# Nanobody variants against a Brochothrix FeS cluster biogenesis protein

A phenylalanine on a short helix marked the site examined on the FeS cluster biogenesis domain-containing protein from Brochothrix, with strands and loops lying alongside it.

Target sequence: MNITMSQAVVDSLCVGATTKVITLYYTYESLNSCSCSDAGLFILSCSNAPLAPYDRPLKRSYPPVFTNVFSLTFMEEEMVLTRDSASGRLILSGQSGILSPNVKVLTHN

Starting nanobody (VHH): QLQLVESGGGLVQAGGSMRLSCAASRNSKFGVMGWHRQAPGKQRELVAKILPYGDYYADSVKGRFTISRDNTKNTVYLQMNSLKVEDTAVYYCAAADVEDEREYWGQGTQVTVSS

The predicted pose of the binder on its target:
């Protein structure tokens, strides 16, 4: 699986952090008020080193992007990470269209 | 233990239609559900999956197959139209539970397309 992003997107991620590695993963987030959604969300974490247990690389990425086996189920072979200029949201897209309209960015140092 | 149960397979003539169903044995938070197939002597391949923001189809089935989901029953469907002999395979249901972060598989249902 491949993930690409422009240098402008790379420069905008984790500003002020010493980012060497990106972790991109899908997980459940508790929905306290409604059980009408089965969706989790994609989370992007920036760090100086790879985070355990995220040991699956996404190819053609700079900086390096890692994930886990479970999150691959929610991904496609060709993916692009973009920032929406109007909302400032980080969008993950695949061959079929948008995979996530709002990737949640966590700062991790 | 969570189980996925497929139904609706069988024998159909080429050009015909068939609908597969897959139901979970309990309610779960499935973030993705989908169908795979394995023809004799071939590797298992993804046919279609329904993602939170859209659907994915293999190129070989685009325009002929439609995936749909009933979230209130944790059930996924595959409507197969314009069936070809090449669609003959065992069809497997799969789902990813976001709460326990596990992928679950059904036992499979045989679909046979005769010329």
């Amino acid at each position: 699986m491949n993930i690409t992003m422009s240098q402008a997107v790379v420069d905008s991620l984790c500003v002020g952090a010493t980012t060497k590695v990106i972790t991109l993963y899908y997980t459940y987030e508790s929905l306290n008020s409604c059980s009408c959604s089965d969706a989790g969300l994609f989370i992007l974490s920036c760090s100086n080193a790879p985070l355990a247990p995220y040991d699956r690389p996404l190819k053609r990425s700079y900086p390096p992007v890692f994930t886990n086996v479970f999150s691959l189920t929610f991904m496609e072979e060709e993916m692009v990470l973009t920032r929406d200029s109007a909302s400032g949201r980080l969008i993950l897209s695949g061959q079929s269209g948008i995979l996530s309209p709002n990737v949640k960015v966590l700062t991790h140092n | 233990q969570l189980q996925l149960v497929e139904s609706g397979g069988g024998l159909v003539q080429a050009g015909g239609s068939m609908r597969l169903s897959c139901a979970a044995s309990r309610n779960s938070k499935f973030g993705v559900m989908g169908w795979h197939r394995q023809a004799p002597g071939k590797q298992r391949e993804l046919v279609a999956k329904i993602l939170p923001y859209g659907d994915y189809y293999a190129d070989s089935v685009k325009g002929r197959f439609t995936i749909s989901r009933d979230n209130t029953k944790n059930t996924v469907y595959l409507q197969m139209n314009s069936l070809k002999v090449e669609d003959t395979a065992v069809y497997y249901c799969a789902a990813a539970d976001v709460e326990d972060e596990r992928e679950y598989w059904g036992q499979g249902t045989q679909v046979t397309v005769s010329s």

That residue, target Phe74, touched nanobody Val32 in CDR1, Leu51 in CDR2, and Ala96 and Val98 in CDR3. All structures and outcomes here reflect how a structure prediction model saw the interface, and none was measured in a laboratory.

Each variant was compared with the baseline, the best design up to that point. Numbering is sequential along each chain. Changed residues belong to the nanobody, and the residues they touch to the target.

## Gly31Arg and Glu99Tyr

Gly31 in CDR1 grazed Asp38 and Phe74, while Glu99 in CDR3 rested against Tyr28. Together, the changes were predicted to diminish binding. No reliable pose emerged, so the loss could not be traced to either one.

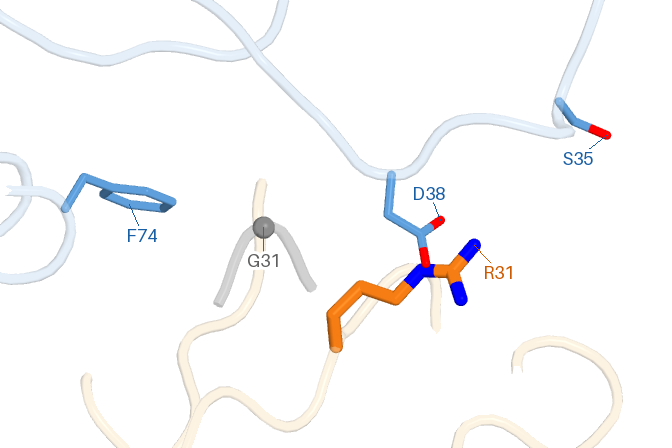
Gly31Arg overlaid on the baseline pose, with the old residue gray, the new one orange, and target Ser35, Asp38 and Phe74 blue. Each close-up shows one of several predicted models, with close polar atoms joined by dashes; the description keeps to bonds found in a majority of the models.

## Glu103Asp

Glu103 in CDR3 made only glancing contact with Thr73. Shortening it to aspartate was computed to be unfavorable. The nanobody could not be placed with confidence, leaving the cause unclear.

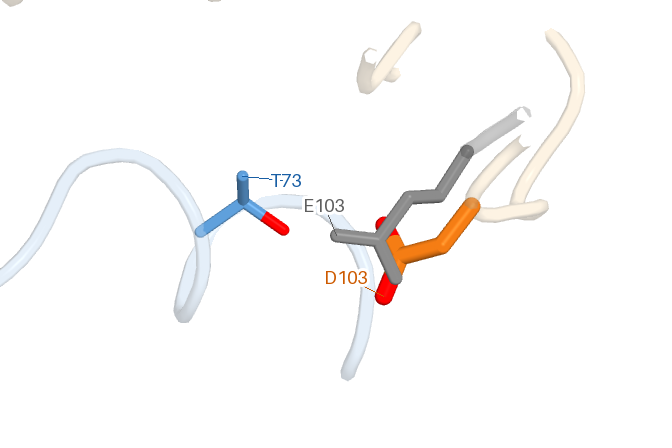
Glu103Asp overlaid on the baseline pose, near target Thr73.

## Tyr53Pro

Tyr53 in CDR2 lay against Ser100 and Pro101. With proline there, predicted binding was weaker. The pose was uncertain, but proline restricts the backbone and may have distorted the loop.

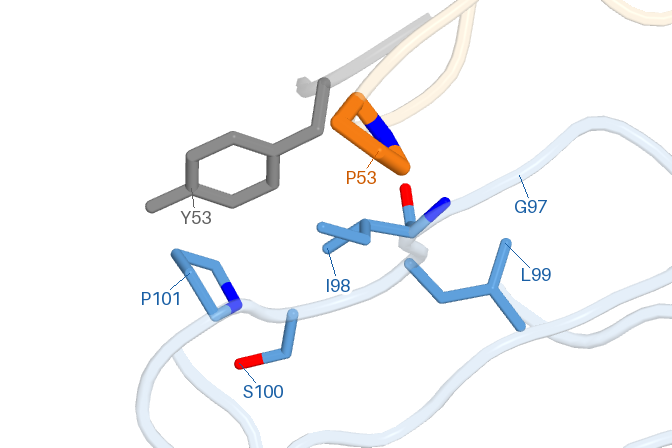
Tyr53Pro overlaid on the baseline pose, beside target Gly97 through Pro101.

## Val32Ala

Val32 in CDR1 pressed on Thr73 and Phe74 of the target helix. Trimming it to alanine was predicted to boost binding greatly, and this variant became the baseline. Ala32 kept Phe74 but no longer reached Thr73, and nanobody Ala96 also lost Thr73. The gain despite reduced contact suggests that the branched valine had crowded the helix.

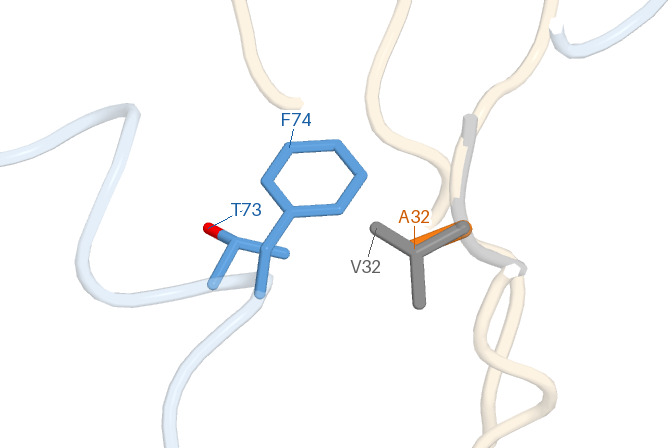
Val32Ala beside target Thr73 and Phe74.

## Gly54Asn and Glu103Ile

Gly54 in CDR2 had no consistent partner, and Glu103 only brushed Thr73. The double variant was superior by the score, and both changes joined Ala32 in the baseline.

Asn54 lay against Ser96 and Gly97 and hydrogen-bonded to the backbone of Ile98. Ile103 met Phe70, and nanobody Ala96 regained Thr73. An amide suits exposed strand backbone, and a nonpolar side chain suits an aromatic ring, so either change or both could have contributed.

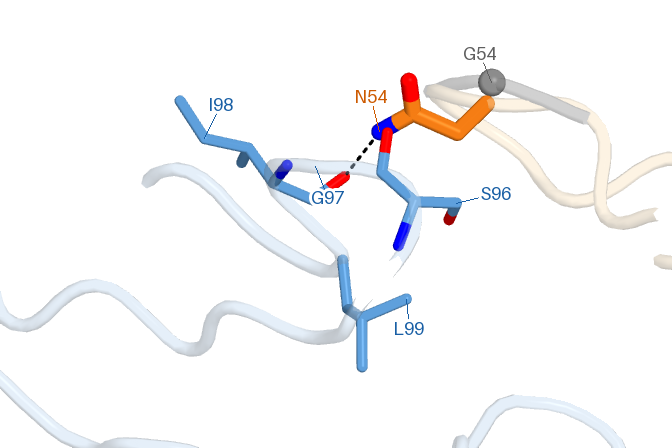
Gly54Asn beside target Ser96, Gly97, Ile98 and Leu99.

## Asp100Val

Asp100 in CDR3 made no lasting contact with the target. The predicted effect of valine was neutral, and the baseline was retained. Val100 found no partner either, which probably explains the tolerance. Elsewhere in the nanobody, Val98 gained Phe74 and Ala96 lost Thr73.

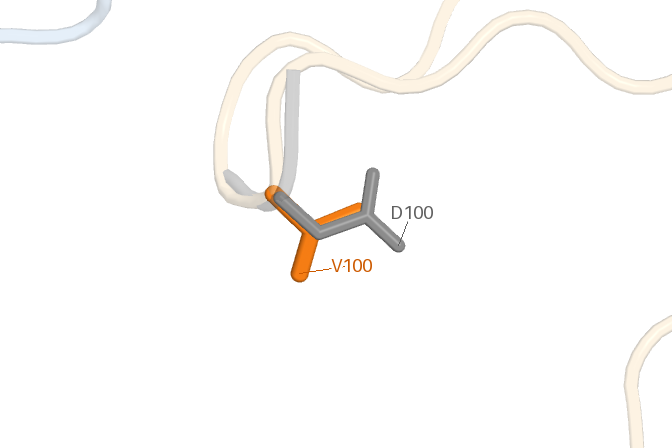
Asp100Val, with no target residue near enough to be drawn.

## Val98Thr

Val98 in CDR3 sat among the rings of Tyr26, Tyr28 and Phe70. Threonine, similar in shape but polar, left predicted binding about the same and was not adopted. Thr98 kept only Tyr28. Other contacts shifted both ways, and new ones, including those of nanobody Pro52 and Tyr53 with target Ala39, may have compensated.

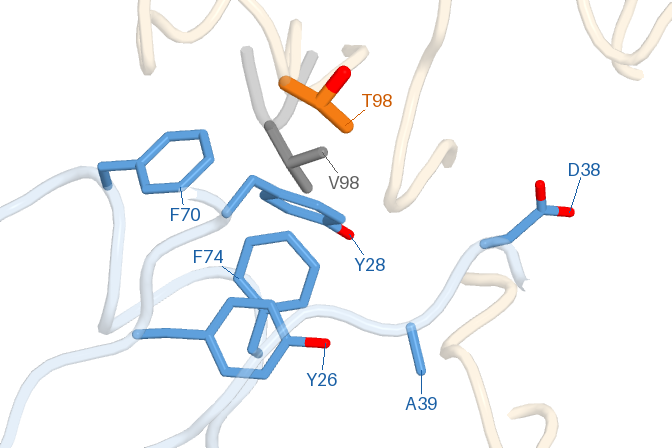
Val98Thr among target Tyr26, Tyr28, Ala39, Phe70 and Phe74.

## Phe30Val and Gly31Pro

In CDR1, Phe30 had no regular partner and Gly31 just reached Phe74. The variant was level with the baseline by the score and was set aside. Pro31 settled against Tyr26 and Phe74, and Val30 grazed Asp38. Nanobody Lys29 lost Asp38 and Ala96 lost Thr73, possibly offsetting the added packing.

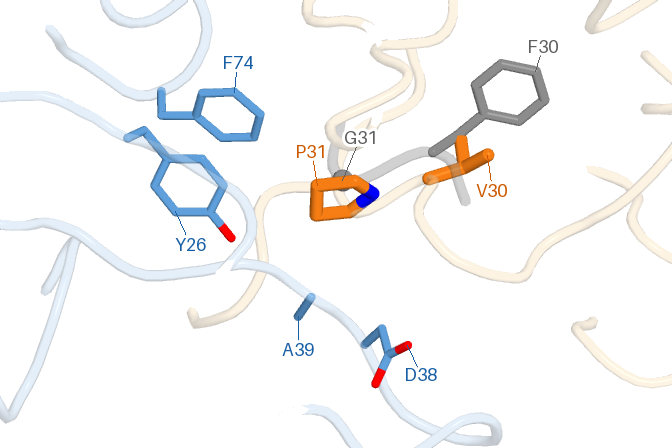
Gly31Pro and Phe30Val near target Tyr26, Asp38, Ala39 and Phe74.

## Arg102Leu

Arg102 in CDR3 only skimmed Phe70. The predicted effect of leucine was strongly negative. Leu102 held no stable contact, nanobody Ala96 lost Thr73 and Phe74, and Asn54 lost Gly97, although CDR1 gained hydrogen bonds through its backbone. These scattered shifts suggest that arginine helped position CDR3, since its own light contact does not explain so large a loss.

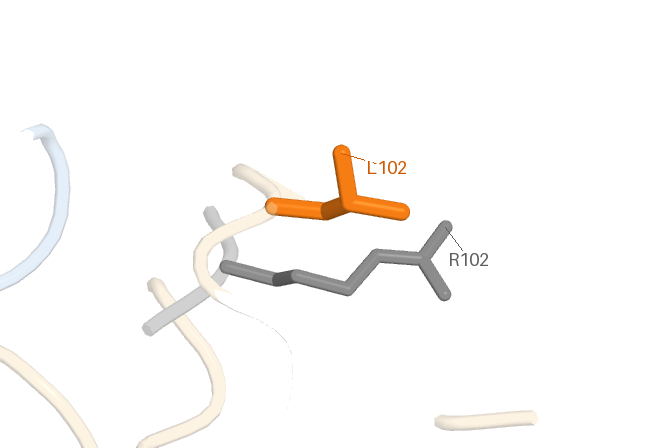
Arg102Leu, with the baseline nanobody overlaid on the new pose and no target residue near enough to be drawn.

## Phe30Leu and Leu51Gly

Phe30 lacked a steady contact, whereas Leu51 in CDR2 leaned on Phe74. This pair was computed to be highly unfavorable. Neither new residue engaged the target, and nanobody Lys29 lost Asp38. Removal of the nonpolar cover over Phe74 is a plausible cause, though the changes were not tested separately.

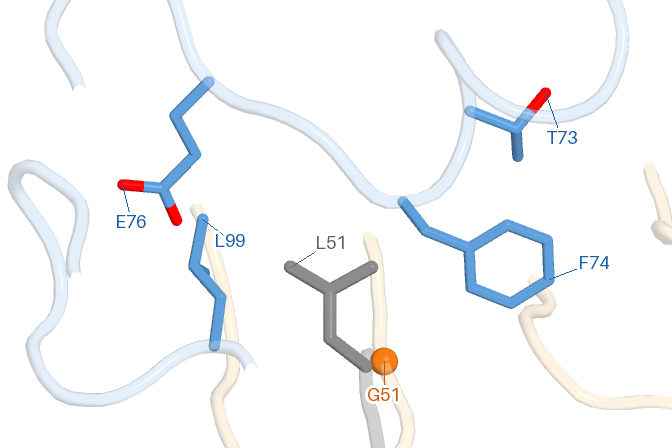
Leu51Gly near target Thr73, Phe74, Glu76 and Leu99.

## Leu51Val and Ile103Pro

Leu51 and Ile103 touched the helix at Phe74 and Phe70, respectively. Predicted binding was far weaker once both were replaced, and no dependable pose was obtained. Valine may have been too short to reach Phe74, and proline may have bent CDR3 away, but no contacts were available to support either idea.

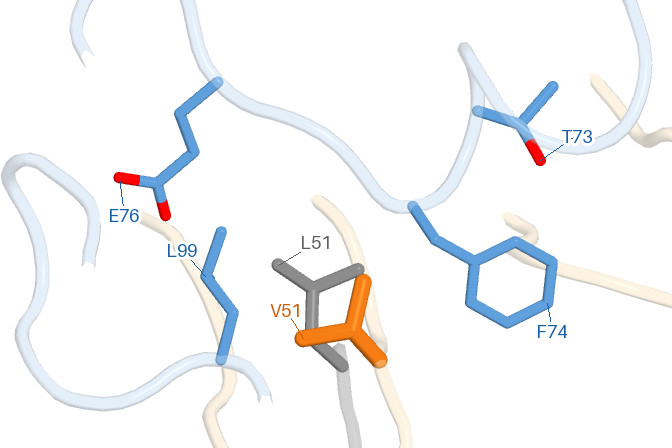
Leu51Val near target Thr73, Phe74, Glu76 and Leu99.

## Tyr53Leu

In the baseline, Tyr53 spanned Leu99, Ser100 and Pro101. Leucine made no appreciable difference to the score and was not carried forward. Leu53 moved to Ile98, and nanobody Asn54 added a hydrogen bond to Ser96, while Lys29 lost Asp38 and Val98 lost Tyr26. This target strand apparently did not require an aromatic partner.

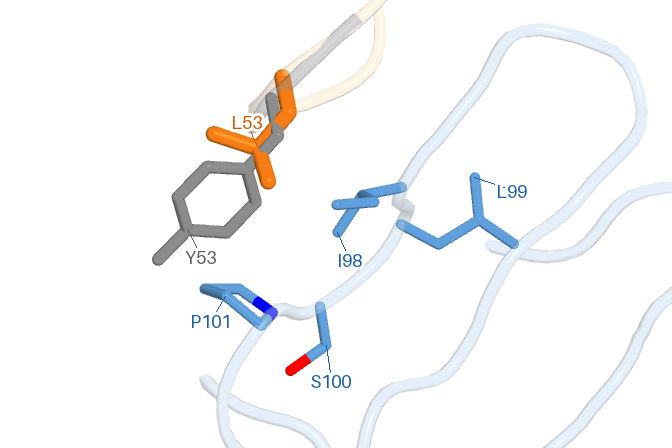
Tyr53Leu beside target Ile98, Leu99, Ser100 and Pro101.

## Leu51Gly and Arg102Glu

Leu51 covered Phe74, and Arg102 lightly touched Phe70. The variant was inferior by the score. Gly51 made no steady contact, Glu102 still brushed Phe70, and nanobody Lys29 lost Asp38. Uncovering Phe74 was again a likely cost, although the charge reversal could also have mattered.

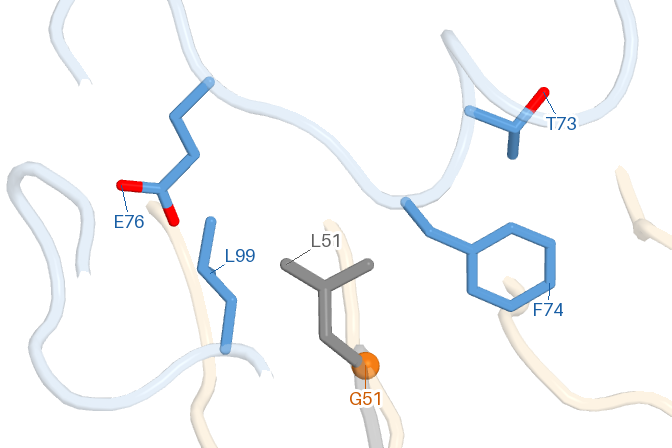
Leu51Gly with target Thr73, Phe74, Glu76 and Leu99.

## Gly31Trp and Ala32Ile

Gly31 grazed Phe74, and Ala32 sat directly against it. Enlarging both was predicted to diminish binding sharply. Ile32 still touched Phe74, but Trp31 found no consistent partner. Among the nanobody's other residues, Phe30 gained Tyr28, Val98 gained Phe74 and Lys29 lost Asp38. Crowding at position 32 would agree with the Val32Ala result, but the tryptophan may have shared responsibility.

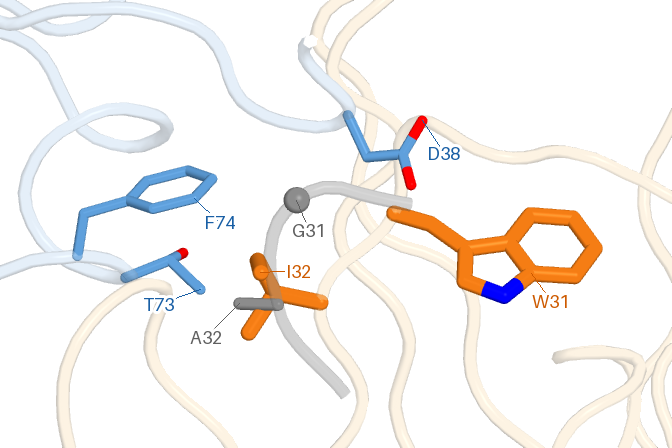
Ala32Ile and Gly31Trp near target Asp38, Thr73 and Phe74.

## Tyr53Trp and Tyr56Arg

In CDR2, Tyr53 lay along Leu99 to Pro101, and Tyr56 rested on Glu76. The computed effect was negligible, so the baseline stood. Arg56 formed a salt bridge with Glu76 and a hydrogen bond to the Met75 backbone, while Trp53 kept only Pro101. Nanobody Lys49 lost its own bond to Met75, suggesting that interactions were exchanged with little net gain.

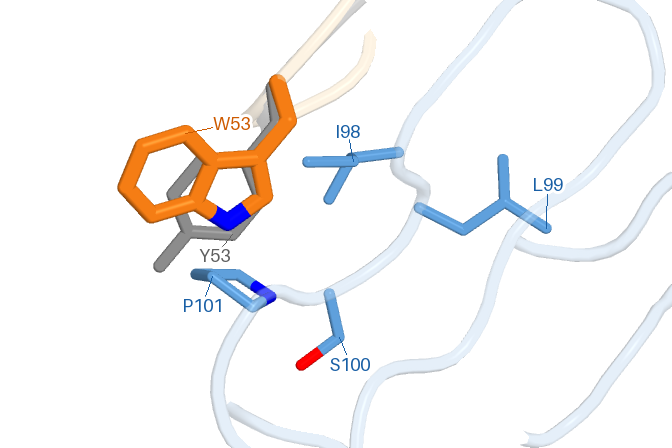
Tyr53Trp beside target Ile98, Leu99, Ser100 and Pro101.

## Ala32Val and Val98Tyr

Ala32 touched Phe74, and Val98 contacted Tyr26, Tyr28 and Phe70. By the score, this variant was markedly inferior. Val32 reached Thr73 as well as Phe74, and Tyr98 kept Tyr28 and Phe70 but not Tyr26. Nanobody Ala96 lost Phe74, and Ile103 moved from Phe70 to Thr73. Added bulk at either position may have unseated CDR3 from the helix.

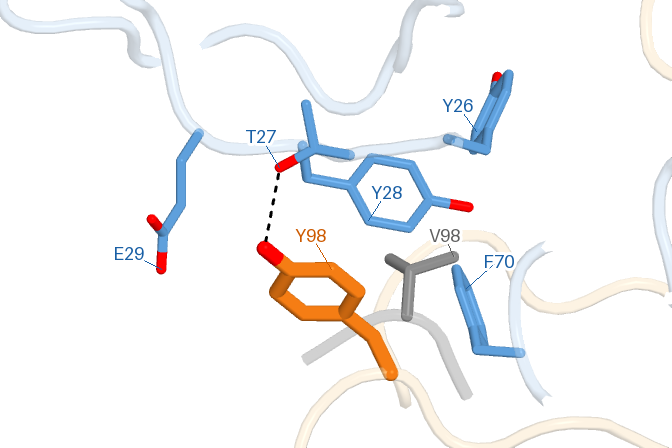
Val98Tyr near target Tyr26 through Glu29 and Phe70, with the baseline nanobody overlaid on the new pose.

## Val32Ala, Gly54Asn and Glu103Ile together

The best design overall carried these three changes. It was far superior to the starting nanobody by the score, and its interface was predicted with moderate confidence.

Final sequence: QLQLVESGGGLVQAGGSMRLSCAASRNSKFGAMGWHRQAPGKQRELVAKILPYNDYYADSVKGRFTISRDNTKNTVYLQMNSLKVEDTAVYYCAAADVEDERIYWGQGTQVTVSS

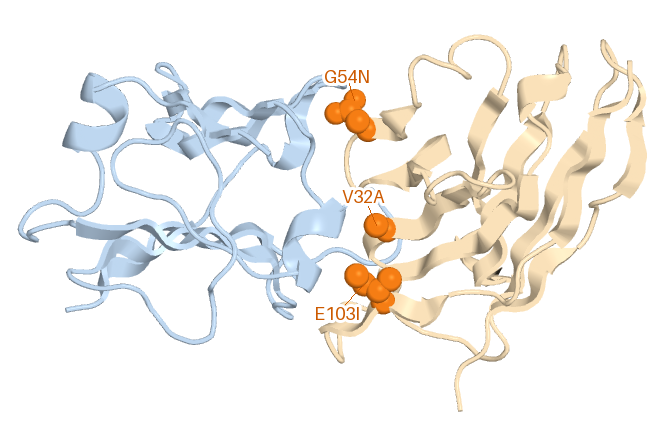
The whole final complex, with the target pale blue, the nanobody pale orange, and side chains that differ from the start as orange spheres.

## What the predictions favored

The predictions favored close nonpolar packing around target Phe70 and Phe74. On the nanobody, that meant a small alanine at 32, with Leu51, Pro52 and Ala96 also against Phe74, and Val98 and Ile103 against Phe70. Polar side chains bordered this core: Lys49 and Asn54 hydrogen-bonded to target backbone, and Glu101 to target Thr27. Only the benefit of Ala32 was isolated, and positions 49, 52, 96 and 101 were never varied.

Nanobody position 53 accepted leucine or, alongside Arg56, tryptophan, while 98 accepted threonine and 100 valine, all without predicted gain. The predictions argued against valine at 32, proline at 53, leucine in place of Arg102 and aspartate at 103. On the less direct evidence of paired changes, they also favored avoiding bulky residues at 31, 32 and 98, and keeping the full leucine side chain at 51 against target Phe74.